# Designing a minibinder against a pyridoxamine 5'-phosphate oxidase domain protein

The target is a pyridoxamine 5'-phosphate oxidase N-terminal domain-containing protein from Actinomycetes.

Target sequence: MSRHGLDWDDPRLDGFWSQRRYATVTTLRRDGRPHTVPVAPVVDRTGRRVLILAAGSSQKVRNVEAAGGEARVTVCEIDGRHWVTVEGRAHVVRDPAVVADAERRYAERFRQPRVNPERVIVVVDVDRLLGTLGER

Starting binder: MTKEELIQEAYELLDELIDLGVASPPGDIDGDSPESVVAMPLIAAPTPESLRAAIAILKRQLAEHRAAQ

All structures and effects described here are computed predictions, not measurements.

## The first helix and the loop after it

The first candidate changes Y to W at position 11, D to S at position 28 and M to R at position 40. Versus the starting baseline, it is predicted to bind worse. Originally, binder Y11 rests against target R20 and Y22, binder D28 hydrogen bonds to target N116, and binder M40 lies against target P38. The mutant has no reliable placement, so the loss can't be traced to one mutation, and none is kept.

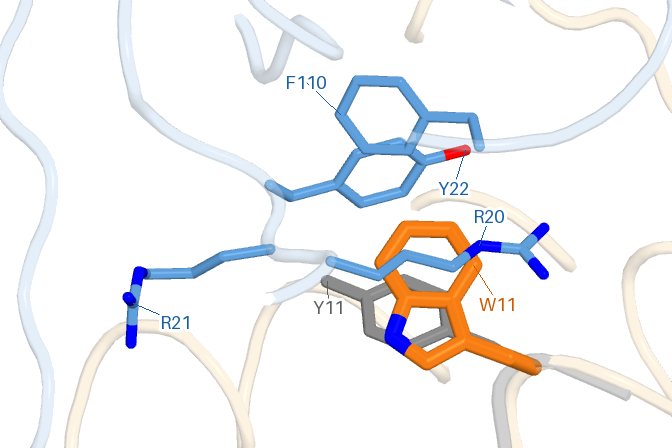
Y to W at position 11, with the old side chain in gray, the new one in orange, and target R20, R21, Y22 and F110 in blue. Throughout, dashed lines are the polar contacts of just the one model drawn; the text goes by what most predictions agree on, which may be fewer bonds.

Next come P to E at position 25 and I to D at position 29. Their predicted affinity exceeds the baseline's. Binder P25 has no lasting contact, whereas E25 forms a salt bridge with target R111, hydrogen bonds to Y106 and the R114 backbone, and lies against Y106 and P113. Binder I29 only grazes target P38 and K60, while D29 hydrogen bonds to K60 through its own backbone. Acids plausibly suit this basic surface, though their separate contributions are unknown. Both enter the baseline.

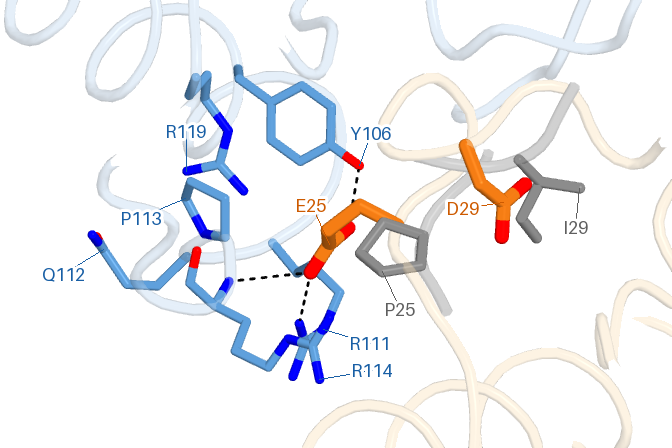
P to E at position 25 and I to D at position 29, with target Y106, R111, P113 and R114.

Now take I to A at position 18, G to A at position 27 and D to L at position 32. Here the mutations lower predicted binding and are dropped. In the baseline, binder I18 leans on target R111 and R114, the binder's G27 backbone hydrogen bonds to target A55 and K60, and binder D32 has no regular partner. Shortening I18 or crowding the loop at G27 could be responsible, but there is no dependable mutant complex to check.

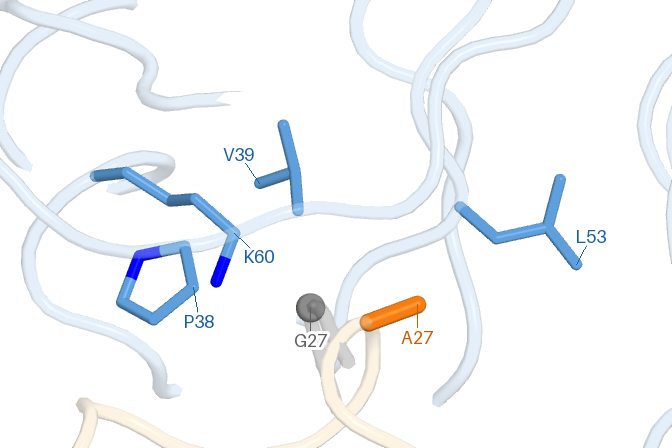
G to A at position 27, with target P38, V39, L53 and K60.

Once Y to E at position 11, D to Q at position 19 and D to R at position 28 are introduced, the modelled interaction weakens sharply. The baseline, which stays, has salt bridges from binder D19 to target R111 and from binder D28 to target R119. This candidate neutralizes one acid, reverses the other's charge and removes the ring beside target Y22. Any of these might explain why it finds no convincing position.

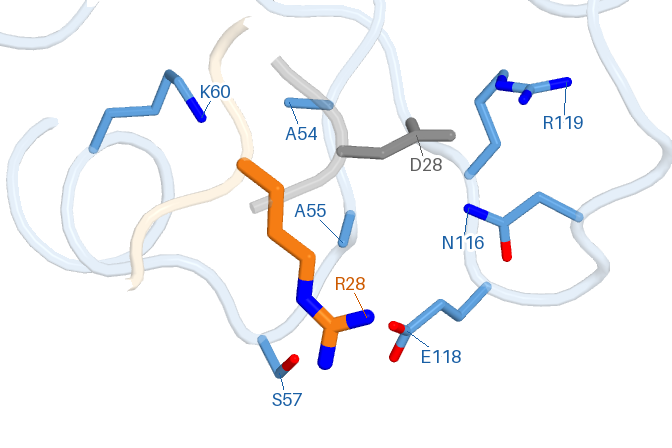
D to R at position 28, with target K60, N116, E118 and R119.

Another candidate changes only D to E at position 19. Versus the baseline, it is expected to bind about equally well. Binder E19 keeps the salt bridge to target R111 and also rests against that residue, suggesting that either length of acid can reach the flexible arginine. D19 is retained.

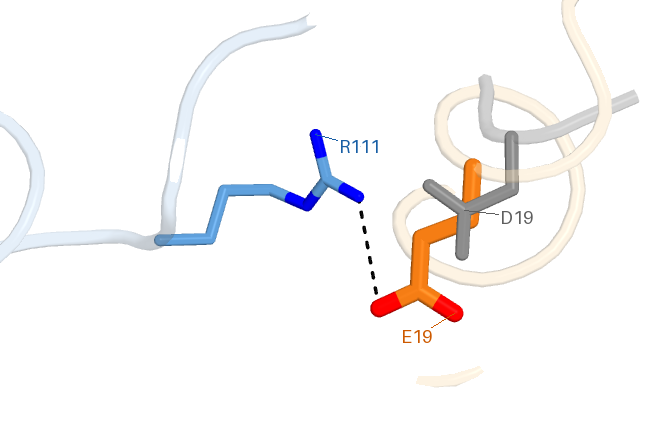
D to E at position 19, with target R111.

## The loop and its neighbours along the target's arginines

Consider I to Q at position 18, S to Y at position 24 and P to Q at position 26. The computed affinity trails the baseline's by a wide margin, and all are discarded. Beforehand, binder P26 sits against target Y22, V39 and A40, while binder S24 just brushes target R114. Polar glutamines may be poor substitutes for the nonpolar packing of binder I18 and P26, although the new arrangement is too uncertain to show this.

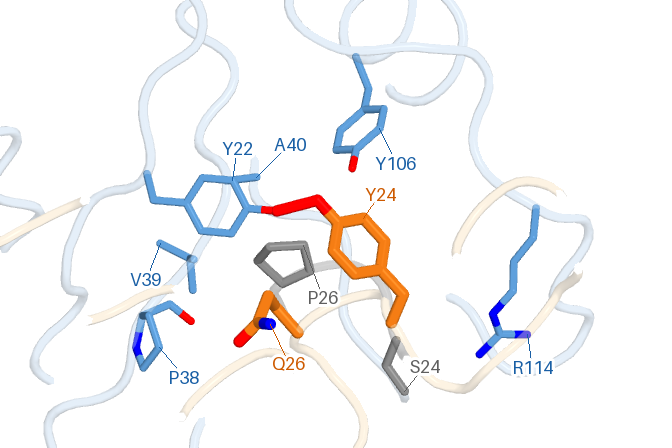
P to Q at position 26 and S to Y at position 24, with target Y22, V39, A40 and R114.

The next pair is S to P at position 24 and D to K at position 28. Here predicted binding falls steeply, so the baseline stands. Lysine puts a positive charge where binder D28 meets target N116 and R119, and proline restricts the loop's backbone. Repulsion would fit the earlier arginine candidate too, but neither isolates position 28 or gives a trustworthy complex.

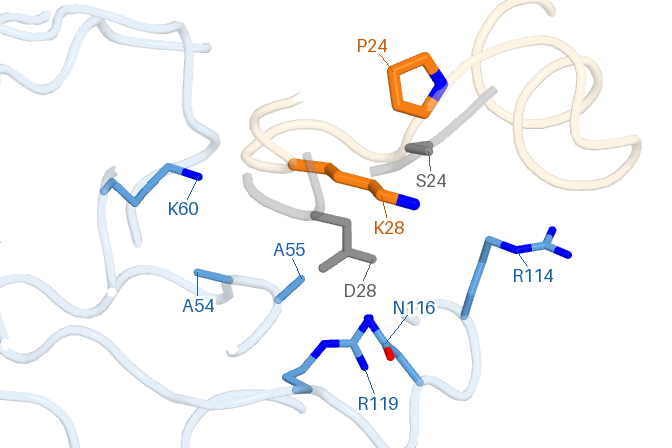
D to K at position 28 and S to P at position 24, with target R114, N116 and R119.

With L to V at position 14, D to E at position 19 and D to S at position 28 in place, the predicted interaction weakens. Binder V14 hardly reaches target Y22, which the longer leucine packs against. Binder S28 only skims its surroundings, losing the hydrogen bond to target N116 and the salt bridge to R119. Since E19 is about neutral alone, the cost probably lies at position 14, position 28 or both. Nothing carries forward.

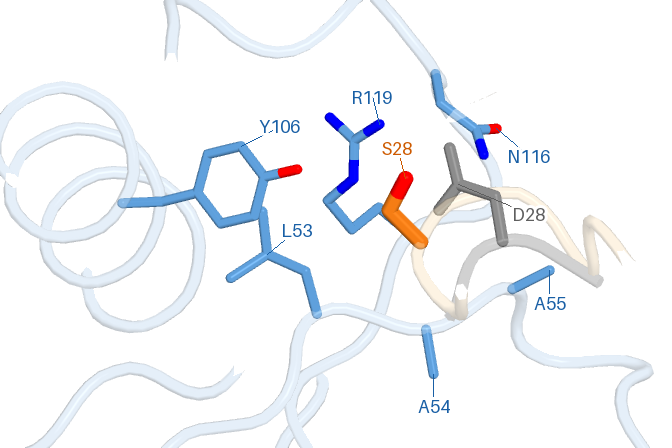
D to S at position 28, with target A55, Y106, N116 and R119.

Another candidate combines A to S at position 23 with E to R at position 25. Versus the baseline, it is predicted to bind far worse and is set aside. Binder A23 has only a glancing contact with target R114, but binder E25 bonds to target Y106, R111 and R114. An arginine among those target arginines is the likelier problem, though the mutant can't be placed with confidence.

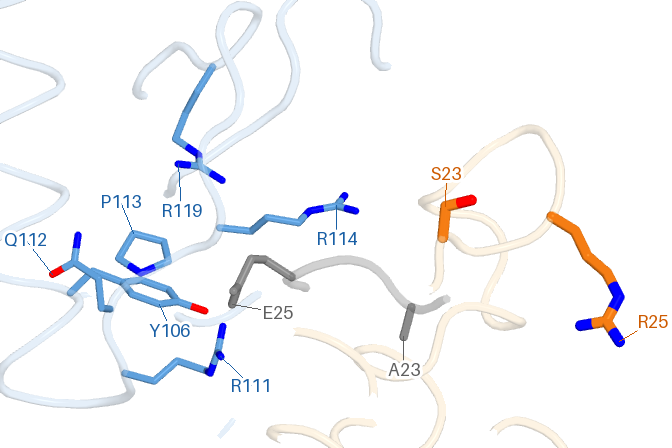
E to R at position 25 and A to S at position 23, laid onto the baseline's pose, with target Y106, R111 and R114.

Then S to Y at position 24 appears alone. Its computed affinity roughly equals the baseline's. Unlike serine, the ring settles against target R114 and N116. Binder G21 and M40 also gain contacts, but binder E25 loses its hydrogen bond to target Y106, so the changes may cancel. S24 stays. This points to the glutamines as the likelier cause of the earlier loss involving Y24.

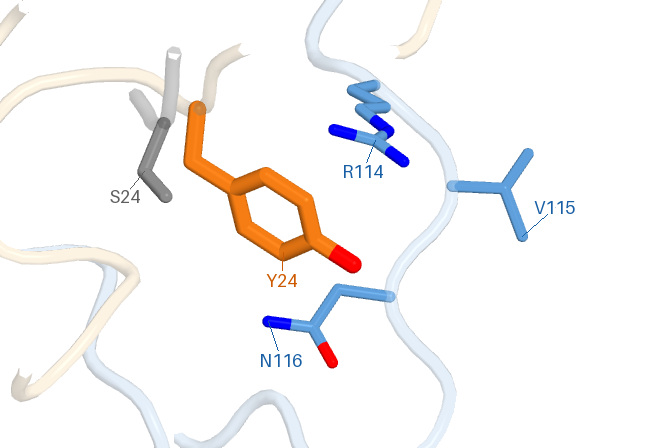
S to Y at position 24, with target R114, V115 and N116.

The next mutation is P to I at position 26. Here it raises predicted binding. Isoleucine keeps proline's contacts with target Y22 and V39 and trades A40 for P38. Nearby, binder D28 gains a backbone-to-backbone hydrogen bond with target A55, and binder D30 bonds to the backbone of target K60. The branched side chain may fill this nonpolar patch better, or removing proline may let the loop adjust. I26 joins the baseline.

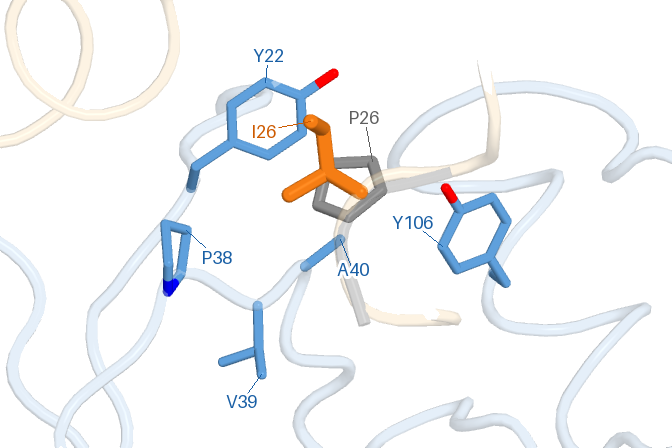
P to I at position 26, with target Y22, P38, V39 and A40.

Once I to M at position 18 and E to D at position 25 are introduced, the modelled interaction weakens. Binder M18 still touches target R111 but loses R114. Binder D25 keeps the salt bridge to target R111 and adds one to R119, yet gives up both packing and hydrogen bonding with Y106. Glutamate's reach may matter beyond its charge, although the methionine could also account for the loss. Neither is kept.

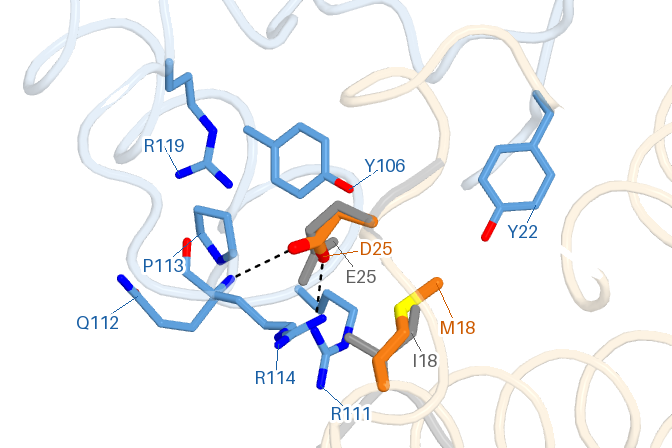
E to D at position 25 and I to M at position 18, with target Y106, R111, R114 and R119.

Now take A to G at position 23. Versus the baseline, this candidate is expected to bind worse. Either residue hydrogen bonds through its backbone to target R114, so the contacts don't explain the difference. Glycine may make the loop too flexible. The binder keeps its alanine.

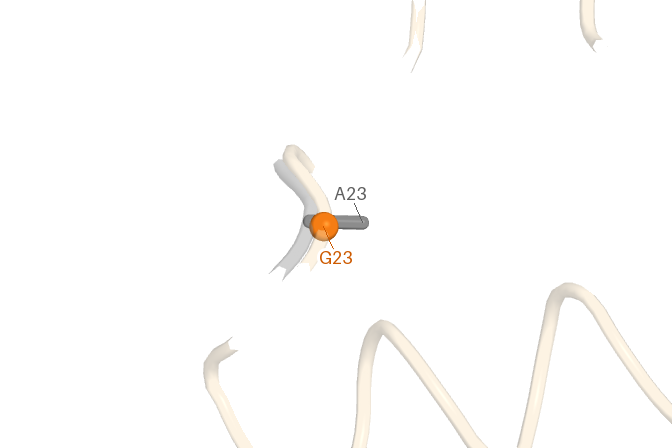
A to G at position 23, with no target residue near enough to draw.

## The helices and adjoining loops

The following candidate has I to D at position 18 and A to Q at position 23. Its predicted affinity falls far short of the baseline's, and it is dropped. No credible complex emerges, but aspartate would remove the nonpolar surface that binder I18 offers target R111 and R114. Arginines have hydrocarbon stems as well as charged tips, so an acid isn't automatically a good neighbour. Glutamine might also disturb the loop's backbone bond to target R114.

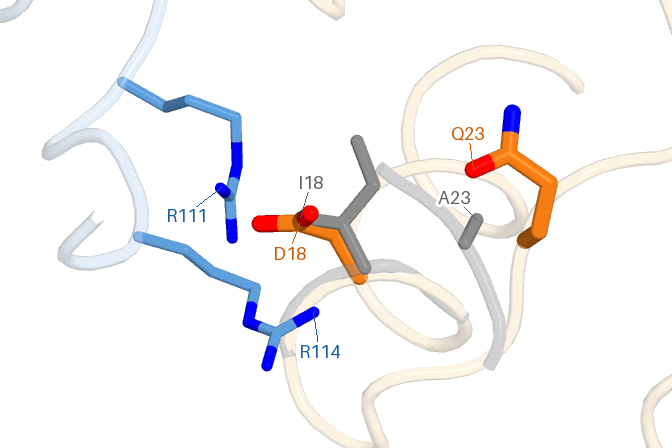
I to D at position 18 and A to Q at position 23, laid onto the baseline's pose, with target R111 and R114.

Next are Y to A at position 11, I to G at position 18 and D to P at position 28. Here the mutations greatly lower computed binding, leaving the baseline unchanged. They strip away the helix side chains that meet target R20, Y22, R111 and R114. Proline also lacks both aspartate's charge and a backbone NH, where binder D28 bonds to target A55, N116 and R119. With no reliable structure, these costs remain inferences.

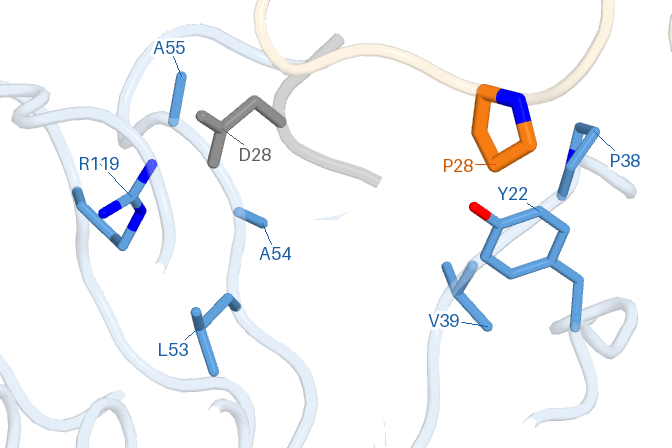
D to P at position 28, laid onto the baseline's pose, with target L53, A54, A55 and R119.

Once P to K at position 41, A to G at position 45 and A to S at position 53 are introduced, the predicted interaction strengthens greatly. These positions lie in the binder's second helix, a loop and the third helix, respectively, and none touches the target consistently before or after. Elsewhere, binder A39 gains packing against target Y22 and binder M40 against target V37. Binder D28 loses its backbone bond to target A55, and binder D30 its packing against target H35 and Q59. The second helix may seat differently, but the contacts don't explain so large a gain or single out a mutation. All three are kept.

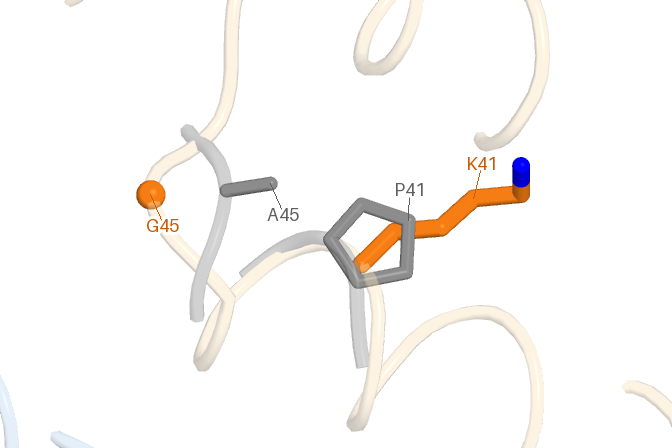
P to K at position 41 and A to G at position 45, with no target residue near enough to draw.

## The whole interface

The best design overall carries E25, I26, D29, K41, G45 and S53, and is predicted to bind far better than the starting binder.

Final sequence: MTKEELIQEAYELLDELIDLGVASEIGDDDGDSPESVVAMKLIAGPTPESLRSAIAILKRQLAEHRAAQ

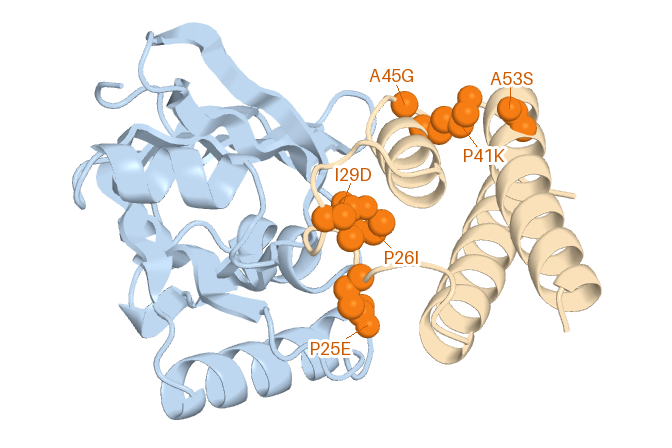
The final complex, with the target in pale blue, the binder in pale orange and side chains that differ from the start as orange spheres.

The predictions favor a binder that pairs acids with the target's arginines and covers the patch around target Y22 and P38 with nonpolar side chains. On the binder's first helix, that means aromatic Y11 and aliphatic L14 against target Y22, nonpolar I18 along target R111 and R114, and acids at positions 15 and 19 facing target R111. Either acid serves at 19.

In the binder's loop, they favor alanine over glycine at 23, glutamate at 25, isoleucine at 26, glycine at 27 and aspartates at 28 and 29, while 24 tolerates tyrosine. Binder D30 meets target S58 and Q59, and the binder's nonpolar A39, M40, L42 and I43 extend the packing, although none of these is varied. Positions away from the interface also appear to matter.

Predicted binding suffers in candidates that put positive charge at 25 or 28, remove the acid at 28, shrink 11 or 14, or make 18 small or 18 and 26 polar. That evidence comes from combined mutations, so treat these as likely things to avoid.